Client: How does a nanobody get a grip on a helical surface that mixes aromatic and aliphatic side chains with a histidine and charges of both signs? The target is an AMED_5909 family protein from Amycolatopsis, possibly a single domain of it.

Target sequence: MNTKTEPQTLRAAHDTASGRRPAPDANLSAWLAFHQSNARMYRTVADVDRGHHHEALYWVGYETRKAGEVSARIEAEKAKHN

Starting nanobody: EVQLLESGGGLVQPGGSLRLSCAASGFTFSSSYMYWVRQAPGKGPEWVSTISGDGGSTYYADSVKGRFTISRDNSKNTLYLQMNSLRAEDTAVYYCAKLELKNNGAYAEYRGQGTLVTVSS

Predicted structure:
């Protein structure tokens, strides 16, 4: 865990995701890690910020889909170079 | 399998109204939480609203509370979004969505192709 406390509200989670978003040209590994960590963060937020439970679950689903898209691109790139 | 088709978008003046529809198939609609999300040009997605399977619980983003109403008709497998008092900032592609809990415990989002709402001043 870094020096910041884990987000306890959906607003704080959005701010954290925005602040750690990779540059547009970052490698796929960085993008995968970004989406995976966001999915875990929103999953925790769904449990602690009960007034935003369903909204936070939406973001878990979104980030999970984005991670899957990036992971598929990584696997396709590996196949191309093997 | 899961198919979601949005319709009802169009060009509307500020202050106007539109009703969006989403035809659903390929899953048990009446037991699924359903979502409306939107994406303005050049921006990331924004959650708009959620409704429980039986329609008994509804949730809204602060930006649309009091203006938008989510509803569903389980006999027609159709989700609705009534949008009133529309503003320029409501301009976006609107998607209906559902989440699926996968075997590994993760949630996956399914959404349709979207319907464009343009609110022009």
């Amino acid at each position: 865990m870094n020096t910041k406390t884990e987000p306890q509200t959906l607003r704080a989670a959005h701010d954290t995701a925005s602040g750690r978003r990779p540059a547009p040209d970052a490698n796929l590994s960085a993008w995968l890690a970004f989406h995976q960590s966001n999915a875990r963060m929103y999953r925790t937020v769904a449990d602690v910020d009960r007034g935003h439970h369903h909204e936070a679950l939406y973001w878990v689903g979104y980030e999970t889909r984005k991670a899957g898209e990036v992971s598929a691109r990584i696997e396709a790139e590996k196949a191309k170079h093997n | 399998e899961v198919q979601l088709l949005e319709s009802g978008g169009g060009l509307v003046q500020p202050g106007g109204s539109l009703r969006l529809s989403c035809a659903a198939s390929g899953f048990t609609f009446s037991s699924s939480y359903m979502y409306w999300v939107r994406q303005a040009p050049g921006k990331g997605p924004e959650w708009v609203s959620t409704i429980s399977g039986d329609g008994g619980s509804t949730y809204y983003a602060d930006s649309v509370k009091g203006r938008f109403t989510i509803s569903r008709d389980n006999s027609k497998n159709t989700l609705y979004l009534q949008m009133n008092s529309l503003r320029a900032e409501d301009t976006a592609v609107y998607y209906c969505a559902k989440l699926e809990l996968k075997n590994n415990g993760a949630y996956a989002e399914y959404r349709g192709q979207g319907t464009l709402v343009t609110v022009s001043s």

Consultant: It has to cover the greasy parts without leaving polar groups stranded. The structures and changes in binding discussed here are all computed, not measured. Numbering runs sequentially along each chain, without an antibody scheme, and every mutation is in the binder.

Client: What does p.Thr50Tyr do? That CDR2 threonine rests against the target's His54.

Consultant: Predicted affinity increases, and this mutant becomes the working design. The tyrosine both packs against His54 and hydrogen-bonds to it, probably helped by its longer reach. Binder Tyr35 also gains a hydrogen bond to that histidine's backbone, and binder Trp47 meets target Trp59.

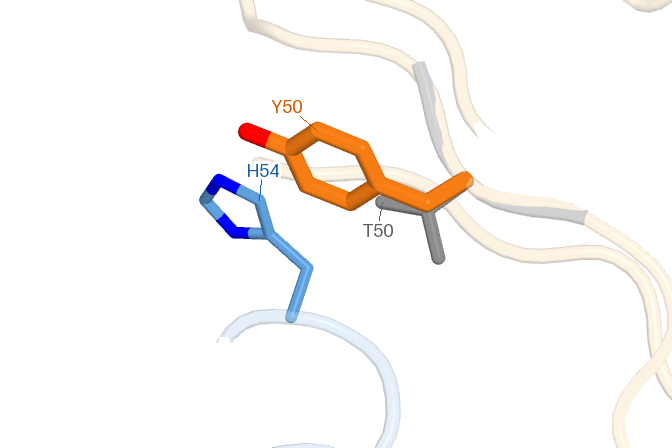
The p.Thr50Tyr mutation beside target His54, with the old side chain gray, the new one orange and target residues blue. Throughout, dashed lines are the polar contacts of just the one model drawn; the text follows the consensus of the predictions, so the two can differ.

Client: In CDR3, Glu109 hydrogen-bonds to target Tyr58, packs against Tyr58, Gly61 and Tyr62, and forms a salt bridge with Arg65. What about p.Glu109Phe?

Consultant: It is predicted to weaken binding greatly, and no reliable bound arrangement emerges. Phenylalanine offers neither a negative charge nor a side-chain hydrogen bond, which likely explains the loss. Glutamate stays.

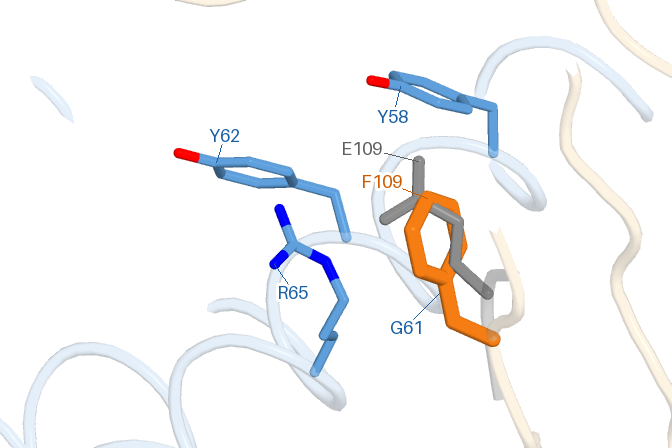
The p.Glu109Phe mutation with target Tyr58, Gly61, Tyr62 and Arg65.

Client: And p.Leu99Trp, where a CDR3 leucine lies against target Leu57 and Tyr58?

Consultant: That mutant is far inferior by the score. It cannot be placed on the target with confidence, so I can only infer that the indole is too bulky for the space.

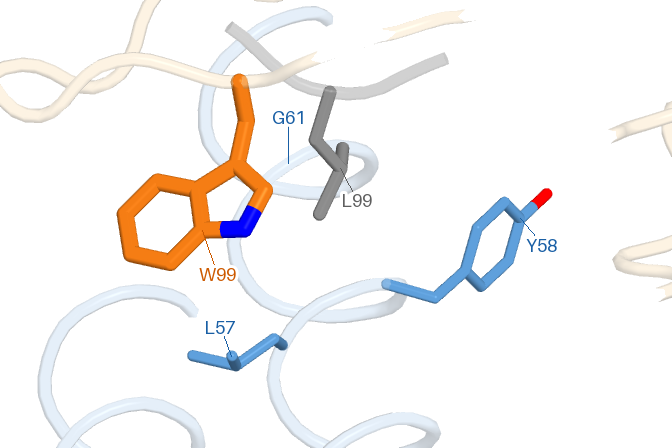
The p.Leu99Trp mutation with target Leu57, Tyr58 and Gly61.

Client: The binder's Tyr59, in CDR2, also leans on target His54. How does p.Tyr59Asn fare?

Consultant: The modelled interaction gets stronger, so the mutation joins the working design. The asparagine only grazes target Gly51, but binder Tyr33 gains a hydrogen bond to target His54, and binder Arg111 packs against target Arg65. Removing one ring from a crowded spot may let its neighbours settle better.

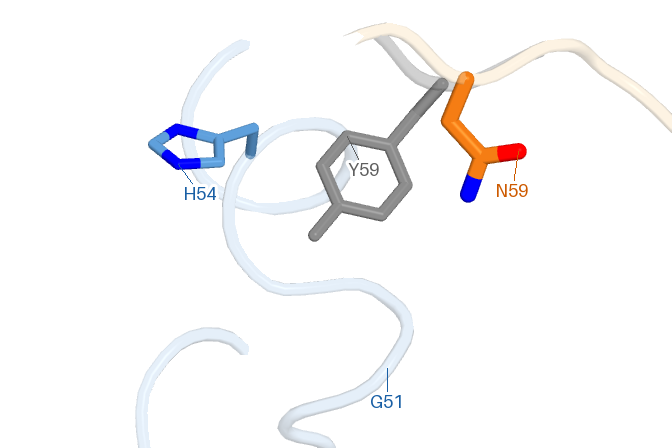
The p.Tyr59Asn mutation with target Gly51 and His54.

Client: In that background, Tyr50 packs against target His54. What happens with the reversion, p.Tyr50Thr?

Consultant: Predicted affinity decreases, and Tyr50 is retained. Threonine hardly reaches the histidine, which suggests that the ring's packing matters even though its earlier hydrogen bond is absent from the working design.

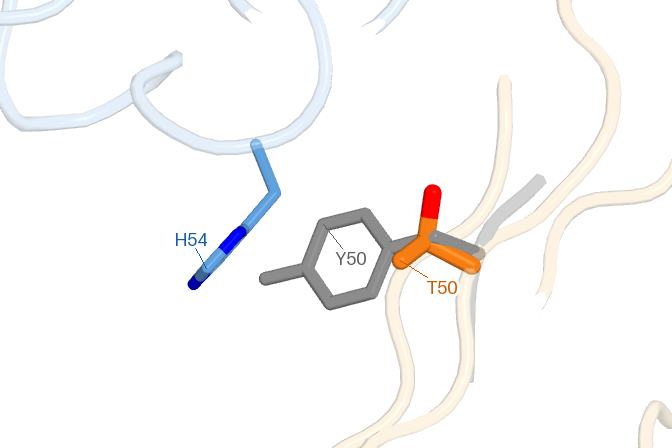
The p.Tyr50Thr mutation beside target His54.

Client: What about p.Tyr107Leu in CDR3? The tyrosine touches target Leu57 and Val60 and has a backbone hydrogen bond to Thr64.

Consultant: It is predicted to boost binding and is carried forward. Leucine keeps the backbone bond but gives up both packing contacts. Binder Ala108 now meets target Thr64, while binder Glu109 leaves target Tyr62. The loop may sit more comfortably, though the contacts alone do not explain the gain.

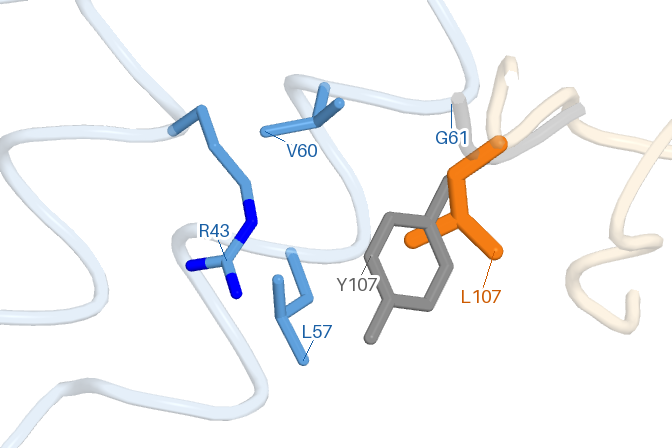
The p.Tyr107Leu mutation with target Arg43, Leu57, Val60 and Gly61.

Client: In CDR1, Tyr33 packs against target His54 and hydrogen-bonds to it. What comes of p.Tyr33Leu?

Consultant: Predicted affinity decreases sharply, so Tyr33 stays. Leucine still touches the histidine but cannot supply the bond, and may leave a polar group covered without a partner. Although binder Leu107 gains packing, other contacts vanish: binder Trp47 with target Trp59, binder Ala108 with target Thr64, and a backbone hydrogen bond between binder Glu109 and target Gly61.

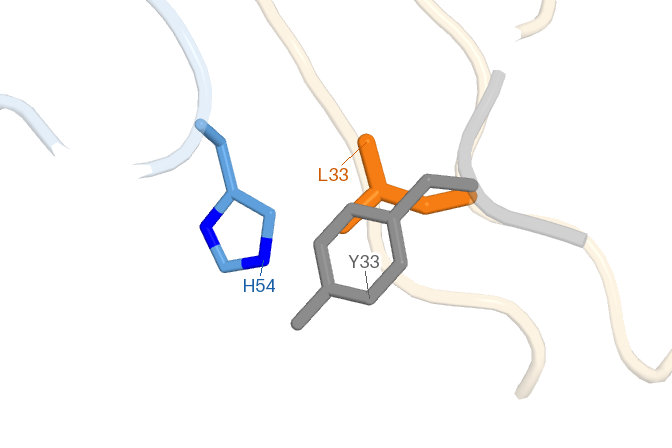
The p.Tyr33Leu mutation beside target His54.

Client: Suppose the Tyr50 ring against target His54 becomes an imidazole, with p.Tyr50His?

Consultant: The modelled interaction is essentially unchanged. Histidine packs against the same residue, consistent with a flat ring being what counts here. The working design keeps tyrosine.

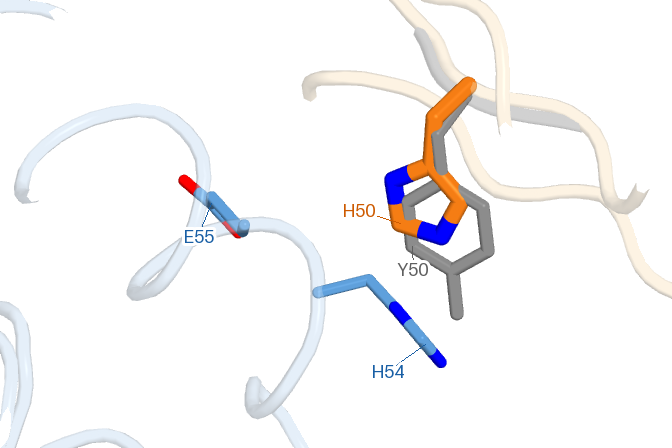
The p.Tyr50His mutation with target His54 and Glu55.

Client: How about p.Leu99Ile, swapping the leucine on target Leu57 and Tyr58 for its isomer?

Consultant: This mutant is inferior by the score. Isoleucine touches target Tyr58 and Gly61 but loses Leu57. Nearby, binder Leu107 and Glu109 gain packing while binder Ala108 parts from target Thr64. Branching closer to the backbone probably alters the fit despite the equal size.

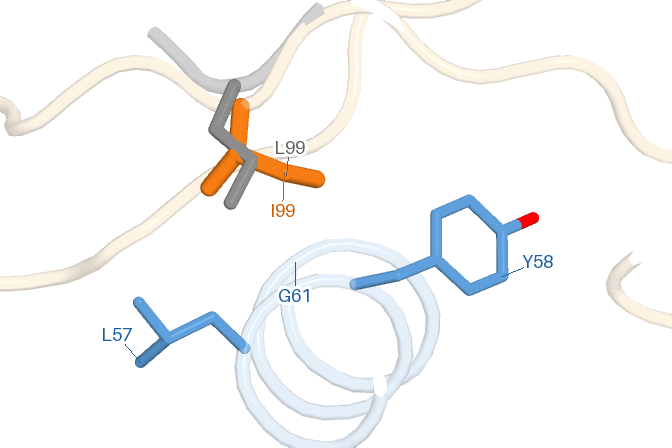
The p.Leu99Ile mutation with target Leu57, Tyr58 and Gly61.

Client: Glu109 currently bonds to target Tyr58, Arg65 and the Gly61 backbone. What does p.Glu109Pro do?

Consultant: It is predicted to diminish binding severely, leaving no trustworthy model of the complex. Proline lacks both the carboxylate and the backbone NH, and it restricts the loop's shape. Any of these could contribute.

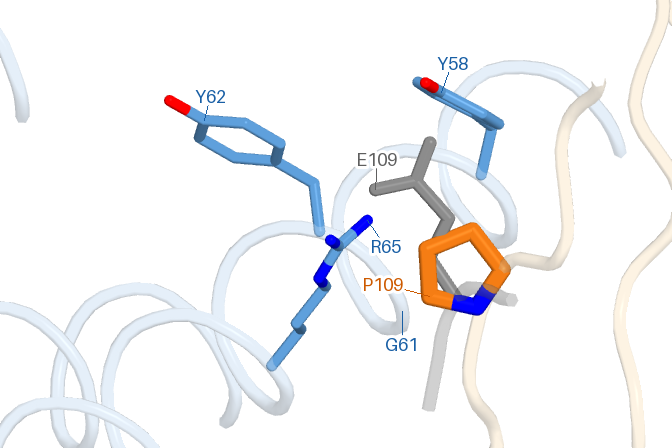
The p.Glu109Pro mutation with target Tyr58, Gly61, Tyr62 and Arg65.

Client: And p.Leu99Phe, putting a single ring where leucine meets target Leu57 and Tyr58?

Consultant: The modelled interaction gets much weaker, and the binder's placement becomes uncertain. A rigid ring probably fits poorly here, even with an aromatic neighbour on the target.

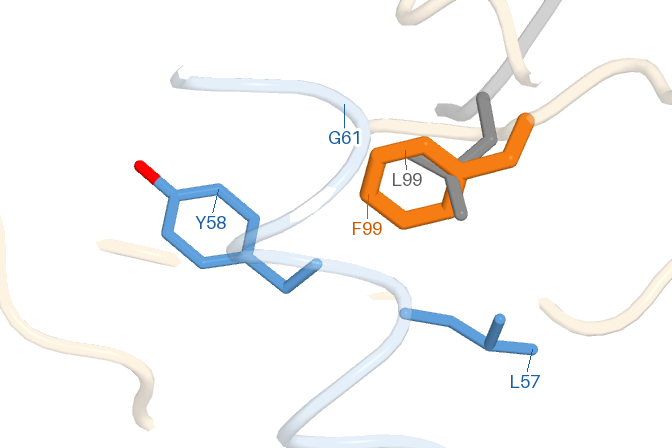
The p.Leu99Phe mutation with target Leu57, Tyr58 and Gly61.

Client: Ala108 in CDR3 sits against target Thr64. What is the effect of p.Ala108Glu?

Consultant: Predicted affinity stays about level, so alanine remains. Glutamate touches target Thr64 and Arg65 without forming a salt bridge, and binder Leu107 and Glu109 pick up some packing. The cost of partly removing water from the new charge may offset those gains.

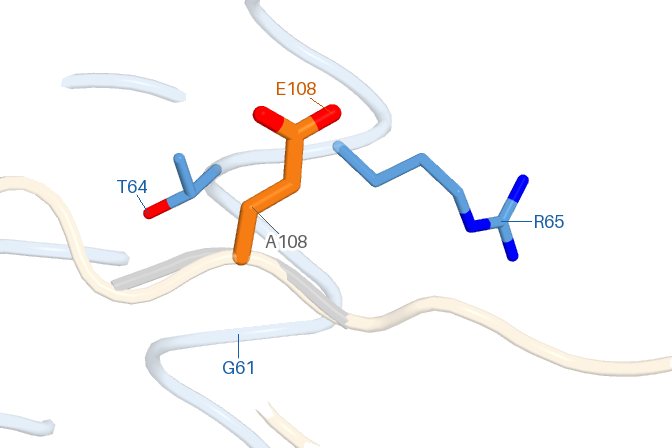
The p.Ala108Glu mutation with target Gly61, Thr64 and Arg65.

Client: What if p.Leu99Met offers target Leu57 and Tyr58 a flexible chain in place of the leucine they touch?

Consultant: That is predicted to weaken binding. Methionine keeps only the Tyr58 contact. Binder Leu107 reaches target Leu57 instead, but apparently this does not replace the fit of leucine at 99.

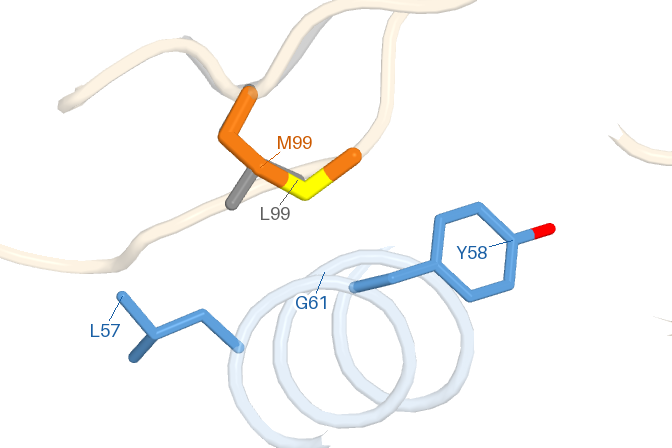
The p.Leu99Met mutation with target Leu57, Tyr58 and Gly61.

Client: How does p.Tyr33Asn fare, given the tyrosine's packing and hydrogen bond with target His54?

Consultant: It is about equal by the score and is not adopted. Asparagine only brushes the histidine, but binder Tyr50 now hydrogen-bonds to it. That handover may explain why a small polar residue is tolerated where leucine is not.

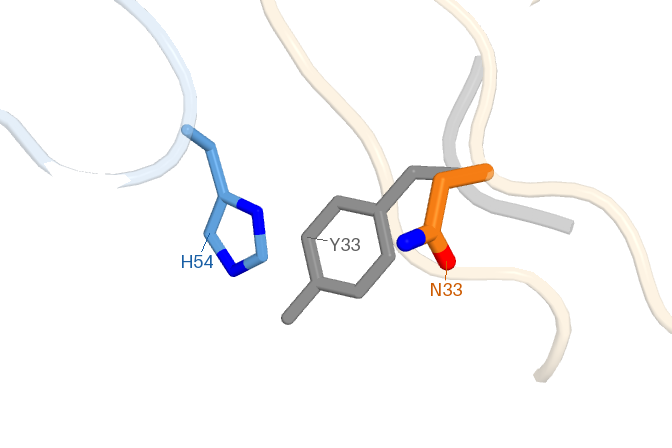
The p.Tyr33Asn mutation beside target His54.

Client: And p.Leu99Thr, replacing the leucine against target Leu57 and Tyr58 with something smaller and polar?

Consultant: There is a large decrease in predicted affinity. Threonine reaches only Tyr58. Despite some new packing elsewhere in CDR3, binder Ala108 loses target Thr64, and binder Glu109 loses its backbone bond to target Gly61. Too little hydrophobic bulk probably leaves the loop poorly supported.

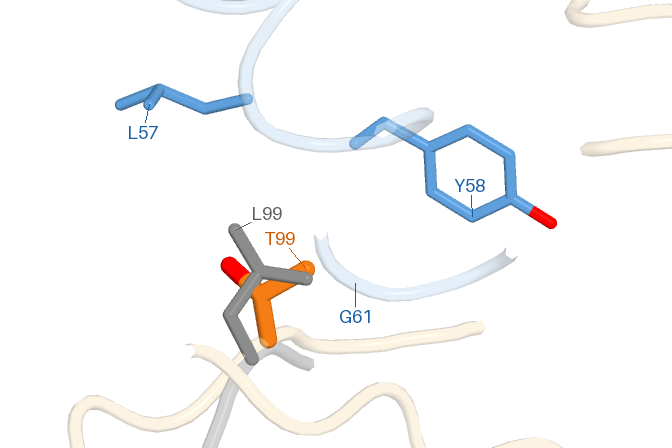
The p.Leu99Thr mutation with target Leu57, Tyr58 and Gly61.

Client: Leu107 holds target Thr64 through a backbone hydrogen bond. What about p.Leu107Val?

Consultant: The modelled interaction gets weaker, so leucine stays. Valine packs against target Val60 and Gly61, and binder Gly105 gains a backbone bond to target Arg43. However, the backbone bonds to target Thr64 and Gly61 disappear, along with binder Ala108's contact. Valine's branching may pull the loop out of register.

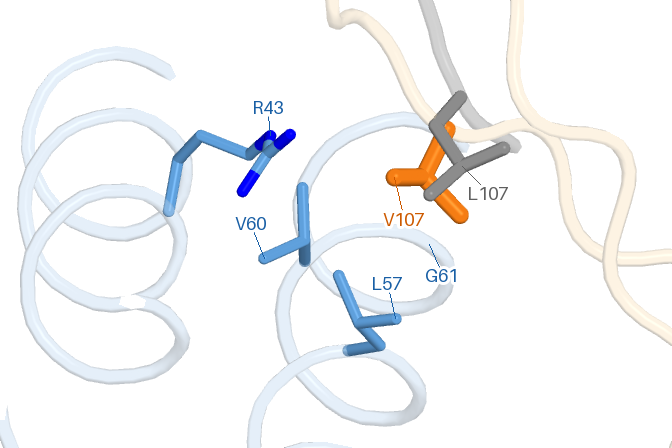
The p.Leu107Val mutation with target Arg43, Leu57, Val60 and Gly61.

Client: In CDR1, Tyr35 hydrogen-bonds to the target's His54 backbone and lies against its Tyr58. What does p.Tyr35Thr do?

Consultant: It is predicted to diminish binding greatly. Threonine still touches Tyr58 but seems too short to make the backbone bond. Binder Tyr33 also loses its bond to target His54, and binder Ala108 leaves target Thr64. New contacts from binder Tyr50 and Leu107 do not compensate.

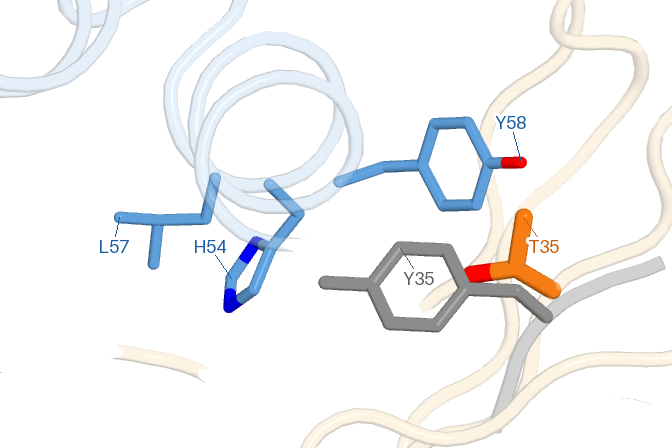
The p.Tyr35Thr mutation with target His54, Leu57 and Tyr58.

Client: Which design comes out best overall?

Consultant: The one carrying p.Thr50Tyr + p.Tyr59Asn + p.Tyr107Leu, which is far superior to the start by the score and has a confidently predicted interface.

Final sequence: EVQLLESGGGLVQPGGSLRLSCAASGFTFSSSYMYWVRQAPGKGPEWVSYISGDGGSTNYADSVKGRFTISRDNSKNTLYLQMNSLRAEDTAVYYCAKLELKNNGALAEYRGQGTLVTVSS

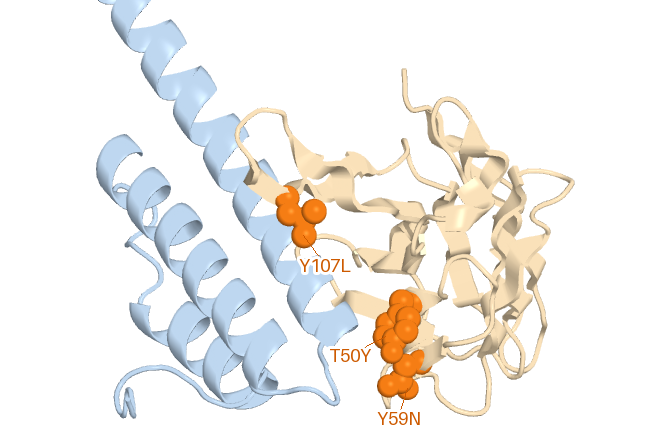
The whole final complex, with the target pale blue, the binder pale orange and side chains that differ from the start as orange spheres.

Client: So what does this target want from a binder?

Consultant: Around target His54, the predictions favor a ring at binder position 50, either tyrosine or histidine, and Tyr35 reaching the target's backbone. Binder position 33 accepts tyrosine or asparagine but not leucine, while position 59 does better with asparagine than tyrosine once Tyr50 is present.

Against target Leu57 and Tyr58, they favor leucine at binder position 99 over every alternative tried, whether aromatic, polar or merely different in shape. Further along the helix, they favor binder Glu109, which engages target Tyr58, Gly61 and Arg65 together, and binder Leu107, with its backbone bond to target Thr64. Binder position 108 takes alanine or glutamate.

The binder's framework residues Val37, Pro45 and Trp47 cover the target's aromatics, and its Arg111 sits near the like charge of target Arg65, but alternatives there are untested. The predictions argue against reshaping binder Leu99, replacing binder Glu109 with phenylalanine or proline, or trading CDR3's backbone hydrogen bonds for extra packing.